Mutations in a nanobody directed at a bacterial SirA-like protein

The surface this nanobody covers runs along a strand near the N-terminus of a bacterial SirA-like protein and extends onto a neighbouring helix, mixing aromatic side chains with charged ones. Every structure and binding outcome described here is a computational prediction, not a measurement.

Target sequence: MTYDYEFDGTAFSCPLLLTHTKKEIEKIPAGKILKIITKDPSAVIDFKTYTSITKHTLLTYEKKEELFYFYIKKGN

Starting nanobody: QVQLQESGGGLVQAGGSLRLSCAASGNVSSIKVVGWYRQAPGKERELVASISINDIIYYADSVKGRFTISRDNAKNTVYLQMNSLKPEDTAVYYCAAHLSGLPPVRPGLTVEDTYWGQGTQVTVSS

Co-folded model of the target and the binder:
Amino acid sequence: MTYDYEFDGTAFSCPLLLTHTKKEIEKIPAGKILKIITKDPSAVIDFKTYTSITKHTLLTYEKKEELFYFYIKKGN
Amino acid sequence: QVQLQESGGGLVQAGGSLRLSCAASGNVSSIKVVGWYRQAPGKERELVASISINDIIYYADSVKGRFTISRDNAKNTVYLQMNSLKPEDTAVYYCAAHLSGLPPVRPGLTVEDTYWGQGTQVTVSS
Repeated sequence: MTYDYEFDGTAFSCPLLLTHTKKEIEKIPAGKILKIITKDPSAVIDFKTYTSITKHTLLTYEKKEELFYFYIKKGN
Repeated sequence: QVQLQESGGGLVQAGGSLRLSCAASGNVSSIKVVGWYRQAPGKERELVASISINDIIYYADSVKGRFTISRDNAKNTVYLQMNSLKPEDTAVYYCAAHLSGLPPVRPGLTVEDTYWGQGTQVTVSS
């Protein structure tokens, strides 16, 4: 998956992961893709919900070993 | 404020190795990611490798398997071990300290809250 910025969220679990992700996504330009790395499997639901109520788009996510990777496109 | 000092650059034959060091001082507790970037003549600065405070590591595809990034927290120093060097690795290498968690993985992207070293030249002769 192609992306523009990477955020290491492995120190956080939800809800703090979502809080920090919101803060970081504000720092990138609209239309850019943020990759979020986390160990928290509950982030699947949290990021789906978050993007469904914002202009951001969850493009995909993947699991490799113990890590989850989320790809969120910042909306306008 | 964060200050960065790079060292370890030089001239090396293709296939050789160099180890770059990036020593950080000042408000080092605020650093979230340290990245090594390079800029070849006529090209944009690009991220080569980065390491987060949680040991999450990124490598550009062009250097995977040849370069290794590591950190020594006691010395506030990040290293880039560069093996199997090629002439196309010739560039000025810059260390960057990101106070946000957002290293850009594509050339030309904007990066907030970042401090840069002065750069160290790496030249790989064929």

Numbering is sequential along each chain, not by an antibody scheme. The nanobody's CDR3 pairs backbone to backbone with target D4 and E6, while CDR2 meets target D8 and T10. Mutations are always in the binder, and each design is made from, and compared with, the best so far, called the working design.

Design 1. E112P replaces a CDR3 glutamate that has no lasting contact with the target. Applied to the starting nanobody, it yields a binder predicted to be tighter. The proline rests against target K27, probably offering a nonpolar surface to the lysine's hydrocarbon stem while stiffening the loop. E112P is carried forward.

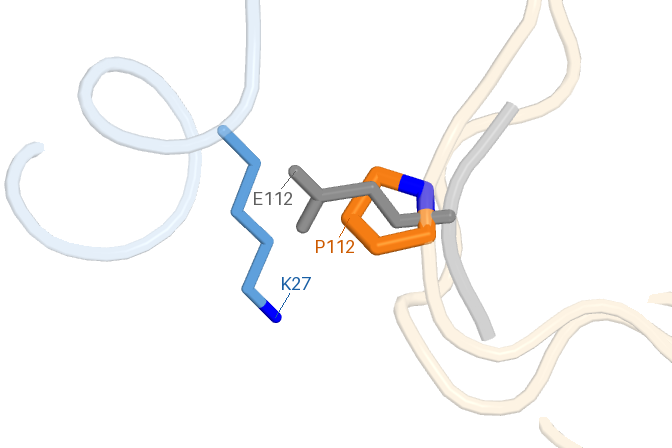
E112P beside target K27, with the old side chain gray, the new one orange and target residues blue. Here and below, any dashes link polar atoms that lie close in one sampled model; only those that persist from model to model count as bonds in the text.

Design 2. Consider I56N, which alters a CDR2 residue lying against target D8 and T10. Predicted affinity falls far below that of the working design, and no reliable complex is modelled. Asparagine is similar in size but polar, suggesting that this spot needs nonpolar cover.

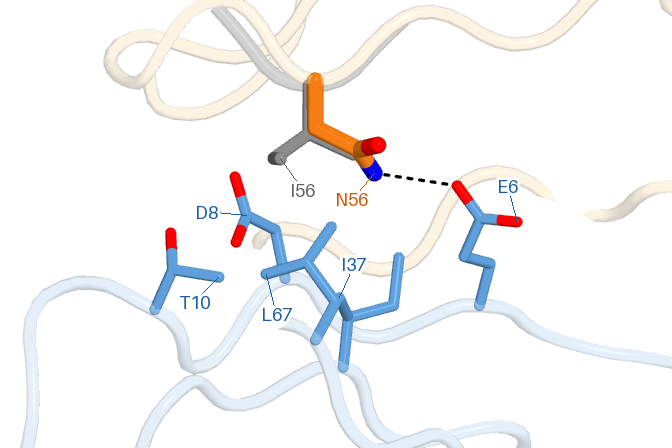
I56N with target E6, D8, T10, I37 and L67.

Design 3. S52R, Y58K and T110E are made together. S52 hydrogen-bonds to target D8, Y58 grazes Y3 and E6, and the backbone of T110 bonds to Y5. The set is predicted to destabilize the complex severely, leaving the binder's position uncertain. Arginine may be too long for serine's place, despite complementing D8 in charge, but no mutation can be singled out.

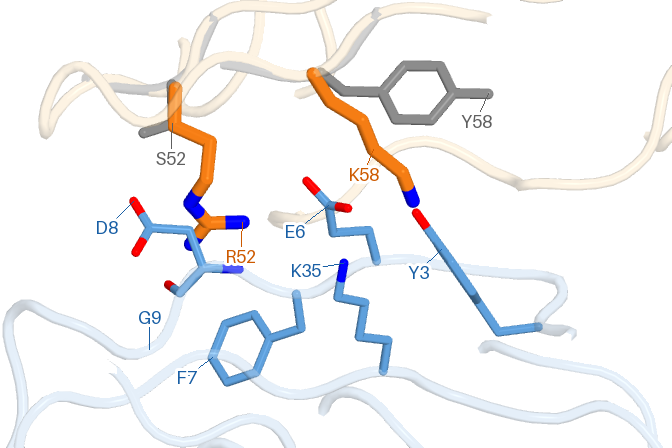
S52R and Y58K laid onto the earlier pose, near target Y3, E6 and D8.

Design 4. R106F replaces a CDR3 arginine that forms a salt bridge with target D4 and a hydrogen bond to the Y3 backbone. The computed consequence is a large loss of binding, with no dependable pose. Phenylalanine can make neither interaction, which probably explains the result.

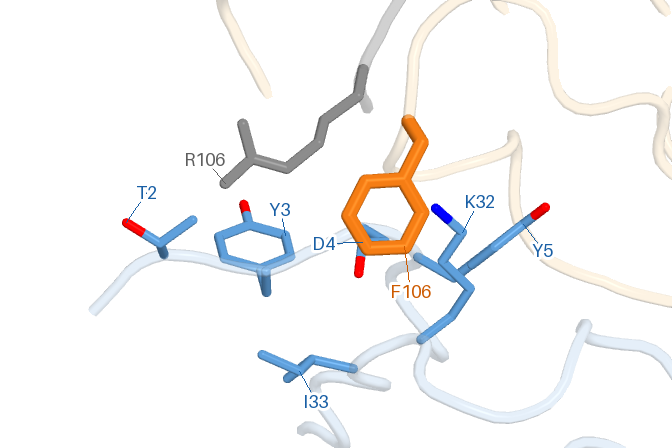
R106F laid onto the earlier pose, near target Y3, D4 and K32.

Design 5. G101R adds a side chain where CDR3 only skims target E6, F7 and D8. In silico, affinity declines sharply, and the binder cannot be placed with confidence. A long, charged group may be poorly accommodated near the F7 ring, although no contacts are available to confirm this.

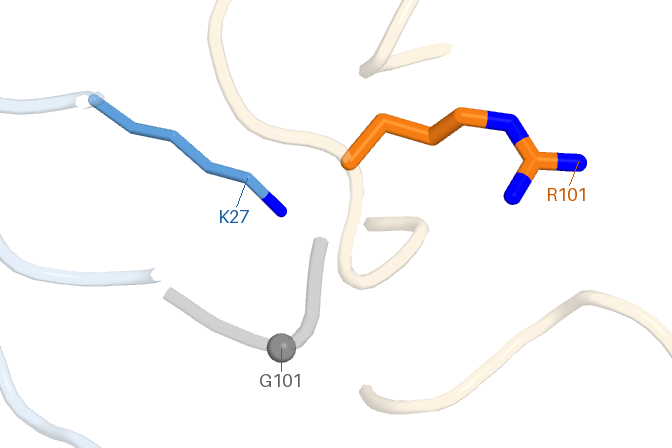
G101R laid onto the earlier pose, with target K27.

Design 6. N54G, R106L and P112S alter the residues that respectively hydrogen-bond to target D8, pair with D4 and touch K27. Together they yield a binder predicted to be much looser, without a settled pose. Polar anchors disappear from both ends of the strand, and the share of each mutation is unknown.

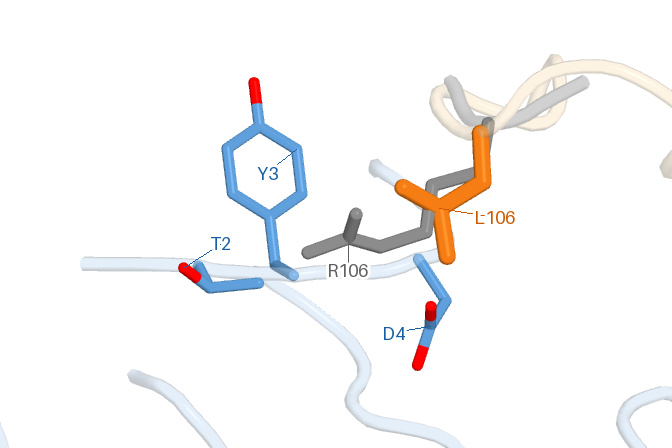
R106L laid onto the earlier pose, beside target T2, Y3 and D4.

Design 7. Consider R106Y, at the arginine that holds target D4 and the Y3 backbone. Predicted affinity is greatly lowered, and no trustworthy complex emerges. Tyrosine can donate a hydrogen bond, but apparently cannot stand in for a positively charged group.

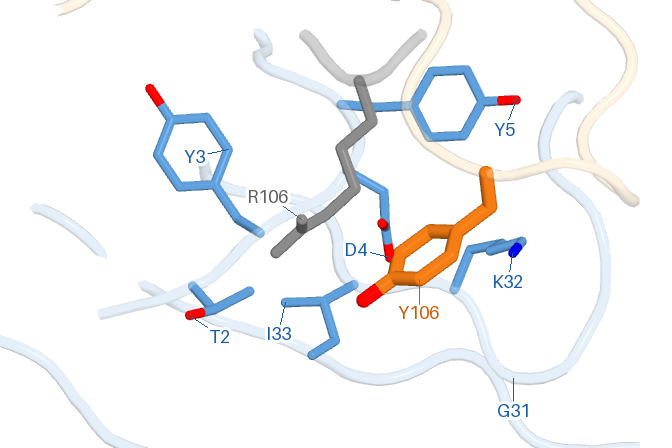
R106Y laid onto the earlier pose, near target Y3, D4 and K32.

Design 8. Y58G removes a CDR2 ring that only brushes target Y3 and E6. The complex is predicted to be strongly destabilized, and its geometry becomes uncertain. Such slight contacts do not explain the loss; the tyrosine may support the binder's own loops, or glycine may loosen its backbone.

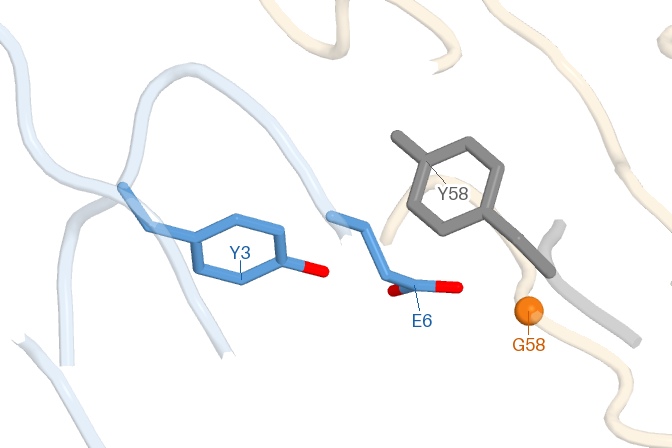
Y58G with target Y3 and E6.

Design 9. I56L, P104K and L109A change the residues lying against target D8 and T10, against Y5, and against D4 and Y5, respectively. The computed consequence is a large loss, with no credible binding arrangement. Thinner nonpolar cover over Y5 is a plausible cause, but the mutations are not separated.

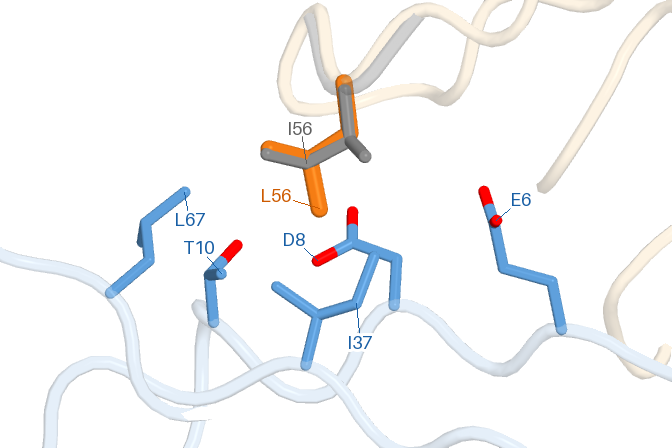
I56L laid onto the earlier pose, near target D8, T10 and I37.

Design 10. R106S puts a small polar residue in place of the partner of target D4 and Y3. In silico, affinity declines steeply, and the pose is unresolved. Small, aliphatic and aromatic replacements have all fared badly, the leucine alongside other mutations, which points to a need for arginine's charge and reach.

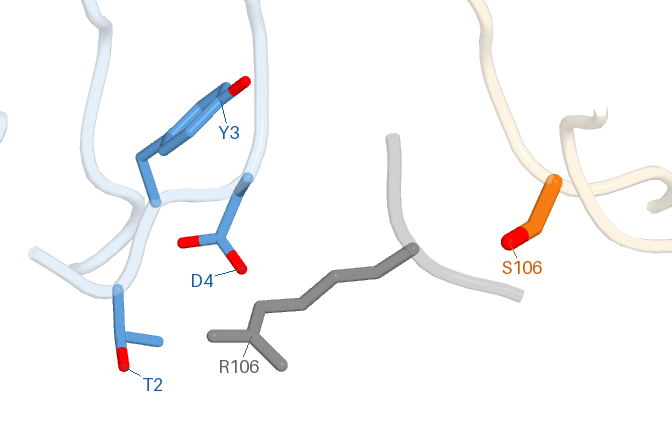
R106S laid onto the earlier pose, beside target T2, Y3 and D4.

Design 11. S52T, L99K and P103I are combined. S52 hydrogen-bonds to target D8, L99 makes no persistent contact, and P103 pairs with the E6 backbone. The combination yields a binder predicted to be much tighter. T52 keeps the D8 bond, K99 stays clear of the target, and I103 adds side-chain contact with E6 to the backbone pairing. Nearby, S100 gains a hydrogen bond to target E24, L102 exchanges F7 for I28, and V111 reaches Y5 as T110 loses its bond there. Isoleucine's preference for extended backbones may help, though credit cannot be assigned. All three are carried forward.

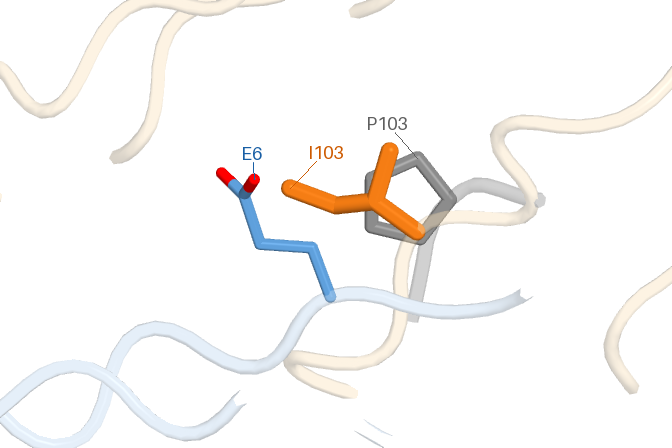
P103I beside target E6.

Design 12. Consider S100W, at the serine now hydrogen-bonded to E24 on the target helix. Predicted affinity is neither appreciably raised nor lowered. Tryptophan lies across E24 and K27, perhaps trading the bond for packing of similar value. The working design keeps serine.

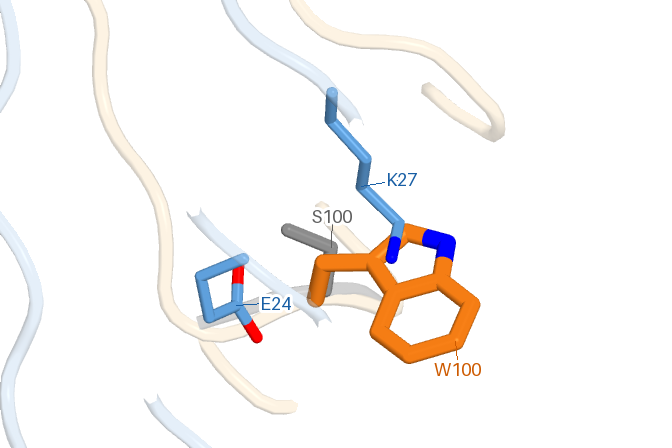
S100W with target E24 and K27.

Design 13. T110S removes a methyl group from a residue now only marginally in contact with target Y5. The complex is predicted to be essentially unchanged. Serine is equally peripheral, so the methyl seems to contribute little. Threonine stays.

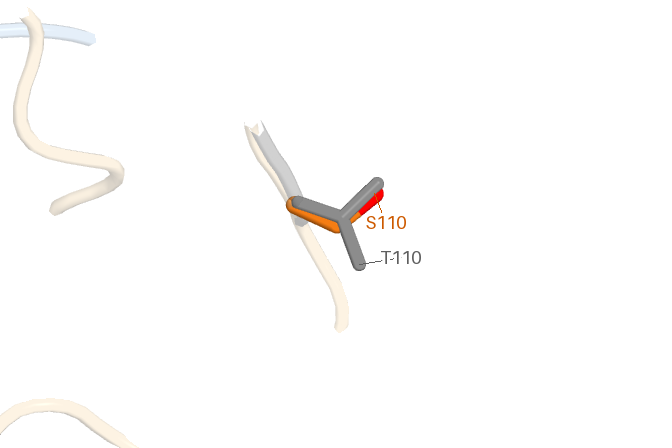
T110S, with no target residue near enough to be drawn.

Design 14. G101L replaces the glycine that passes lightly over target E6, F7, D8 and E24. The computed consequence is a gain in binding. Leucine nestles against F7, D8 and F12, and its backbone hydrogen-bonds to that of D8, although S100 loses its bond to E24. The site evidently has room for a side chain, and its aromatic rings probably suit leucine better than the arginine tried on an earlier background. G101L is carried forward.

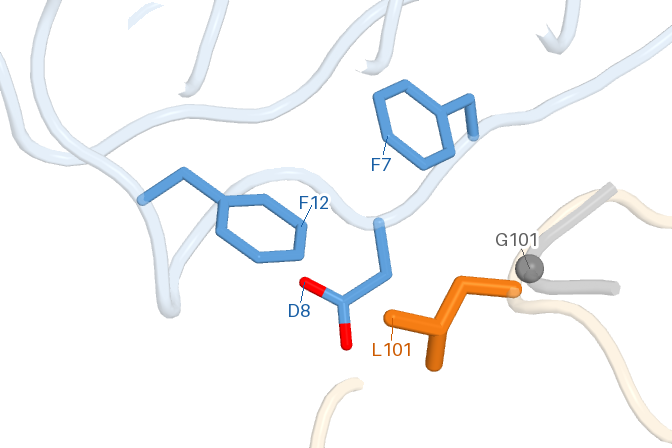
G101L with target F7, D8 and F12.

Design 15. L102D, P104K and T110I are made together. L102 sits among target Y5, E24, K27 and I28, P104 lies against Y5, and T110 grazes it. In silico, affinity drops far below that of the working design, and no convincing pose remains. Burying aspartate beside E24 is probably costly, but the other mutations may contribute.

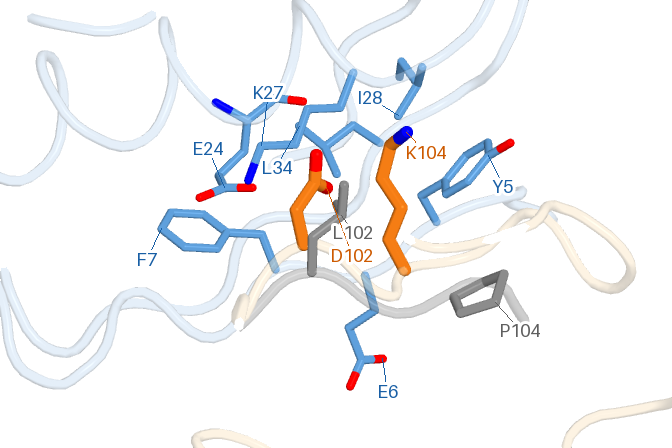
L102D and P104K laid onto the earlier pose, near target Y5, E24, K27 and I28.

Design 16. N54Y, I56N and P104M alter the residues that bond to target D8, cover D8 and T10, and touch Y5, respectively. They yield a binder predicted to be much looser. Y54 touches D8 and A11 but loses the hydrogen bond, N56 loses T10, and M104 stays against Y5. V105 and T110 gain contact with Y5, so the damage more likely lies in CDR2, consistent with the effect of I56N alone.

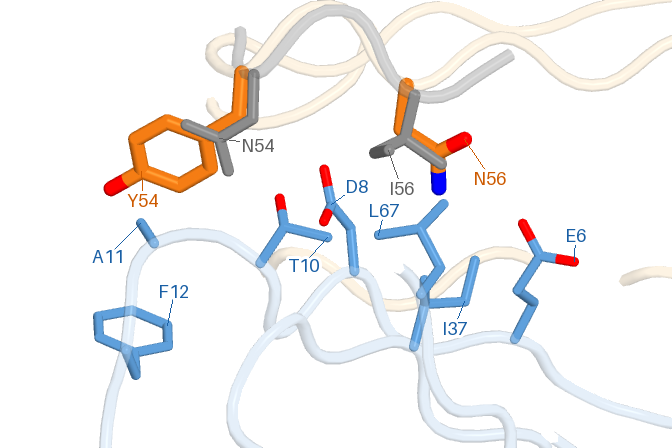
I56N and N54Y with target D8, T10 and A11.

Design 17. Consider L102I, P104M and V105Q. L102 spans target Y5 and the helix, P104 touches Y5, and V105 lies along Y3 and D4. Predicted affinity is greatly lowered. I102 reaches F7 and L34 but gives up K27 and I28, while M104 retains Y5. Q105 keeps its backbone bond to D4 and adds Y5 and E6, whereas I103 loses its side-chain contact with E6. The new contacts do not compensate; a poorer fit against the helix or the loss of proline's rigidity could be responsible.

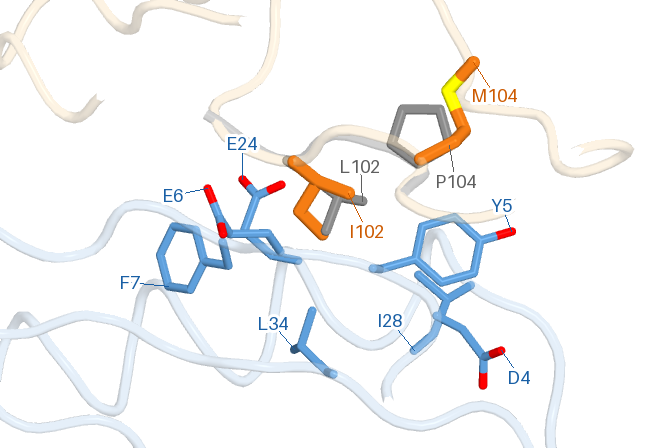
L102I and P104M with target Y5, F7, E24, I28 and L34.

Design 18. P104R changes only the proline lying against target Y5. It is predicted to destabilize the complex. Arginine touches and hydrogen-bonds to Y5, but brings its positive charge close to target K32. Binder I56 gains contact with I37, while I103 loses its side-chain contact with E6 and L109 leaves D4 and Y5. Repulsion may contribute, but designs with lysine or uncharged methionine here also lose, albeit with other mutations, suggesting that proline helps shape the loop.

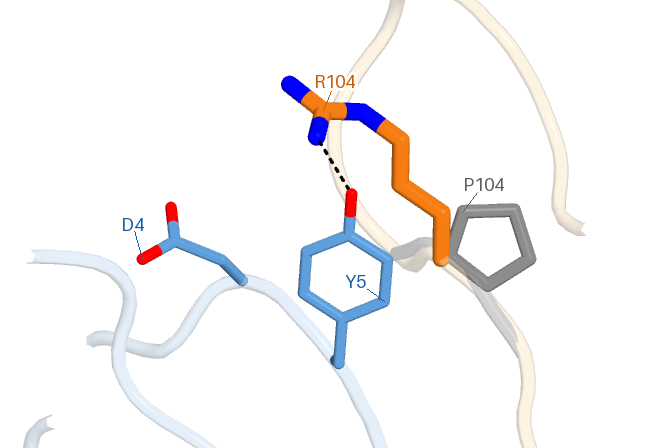
P104R with target D4 and Y5.

The best design overall is design 14, which carries S52T, L99K, G101L, P103I and E112P. Its modelled interface is confident, and it is predicted to bind far better than the starting nanobody.

Final sequence: QVQLQESGGGLVQAGGSLRLSCAASGNVSSIKVVGWYRQAPGKERELVASITINDIIYYADSVKGRFTISRDNAKNTVYLQMNSLKPEDTAVYYCAAHKSLLIPVRPGLTVPDTYWGQGTQVTVSS

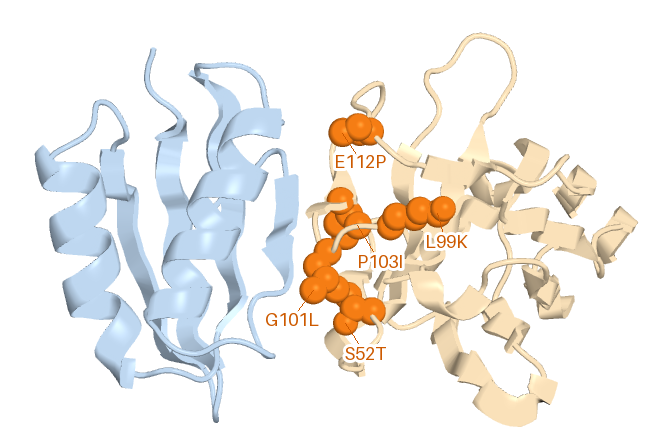
The final complex, with the target pale blue, the binder pale orange and side chains that differ from the start as orange spheres.

The predictions favor a CDR3 that pairs with the target backbone at D4, E6 and D8, through binder positions 105, 103 and 101, with nonpolar side chains along the way. L101 covers target F7 and F12, L102 fits between Y5 and the helix, P104, L109 and V111 surround Y5, and P112 meets K27. Polar anchors hold both ends: R106 pairs with target D4, and the short side chains of T52 and N54 hydrogen-bond to D8, with nonpolar I56 alongside. Binder positions 100 and 110 tolerate the single substitutions tried.

The predictions argue against replacing R106 or P104, making position 56 polar, putting arginine at 101, or stripping Y58 of its ring, even though it hardly meets the target. Charge at 102 and bulky residues at 52 or 54 also look unfavorable, although that evidence comes only from combined mutations.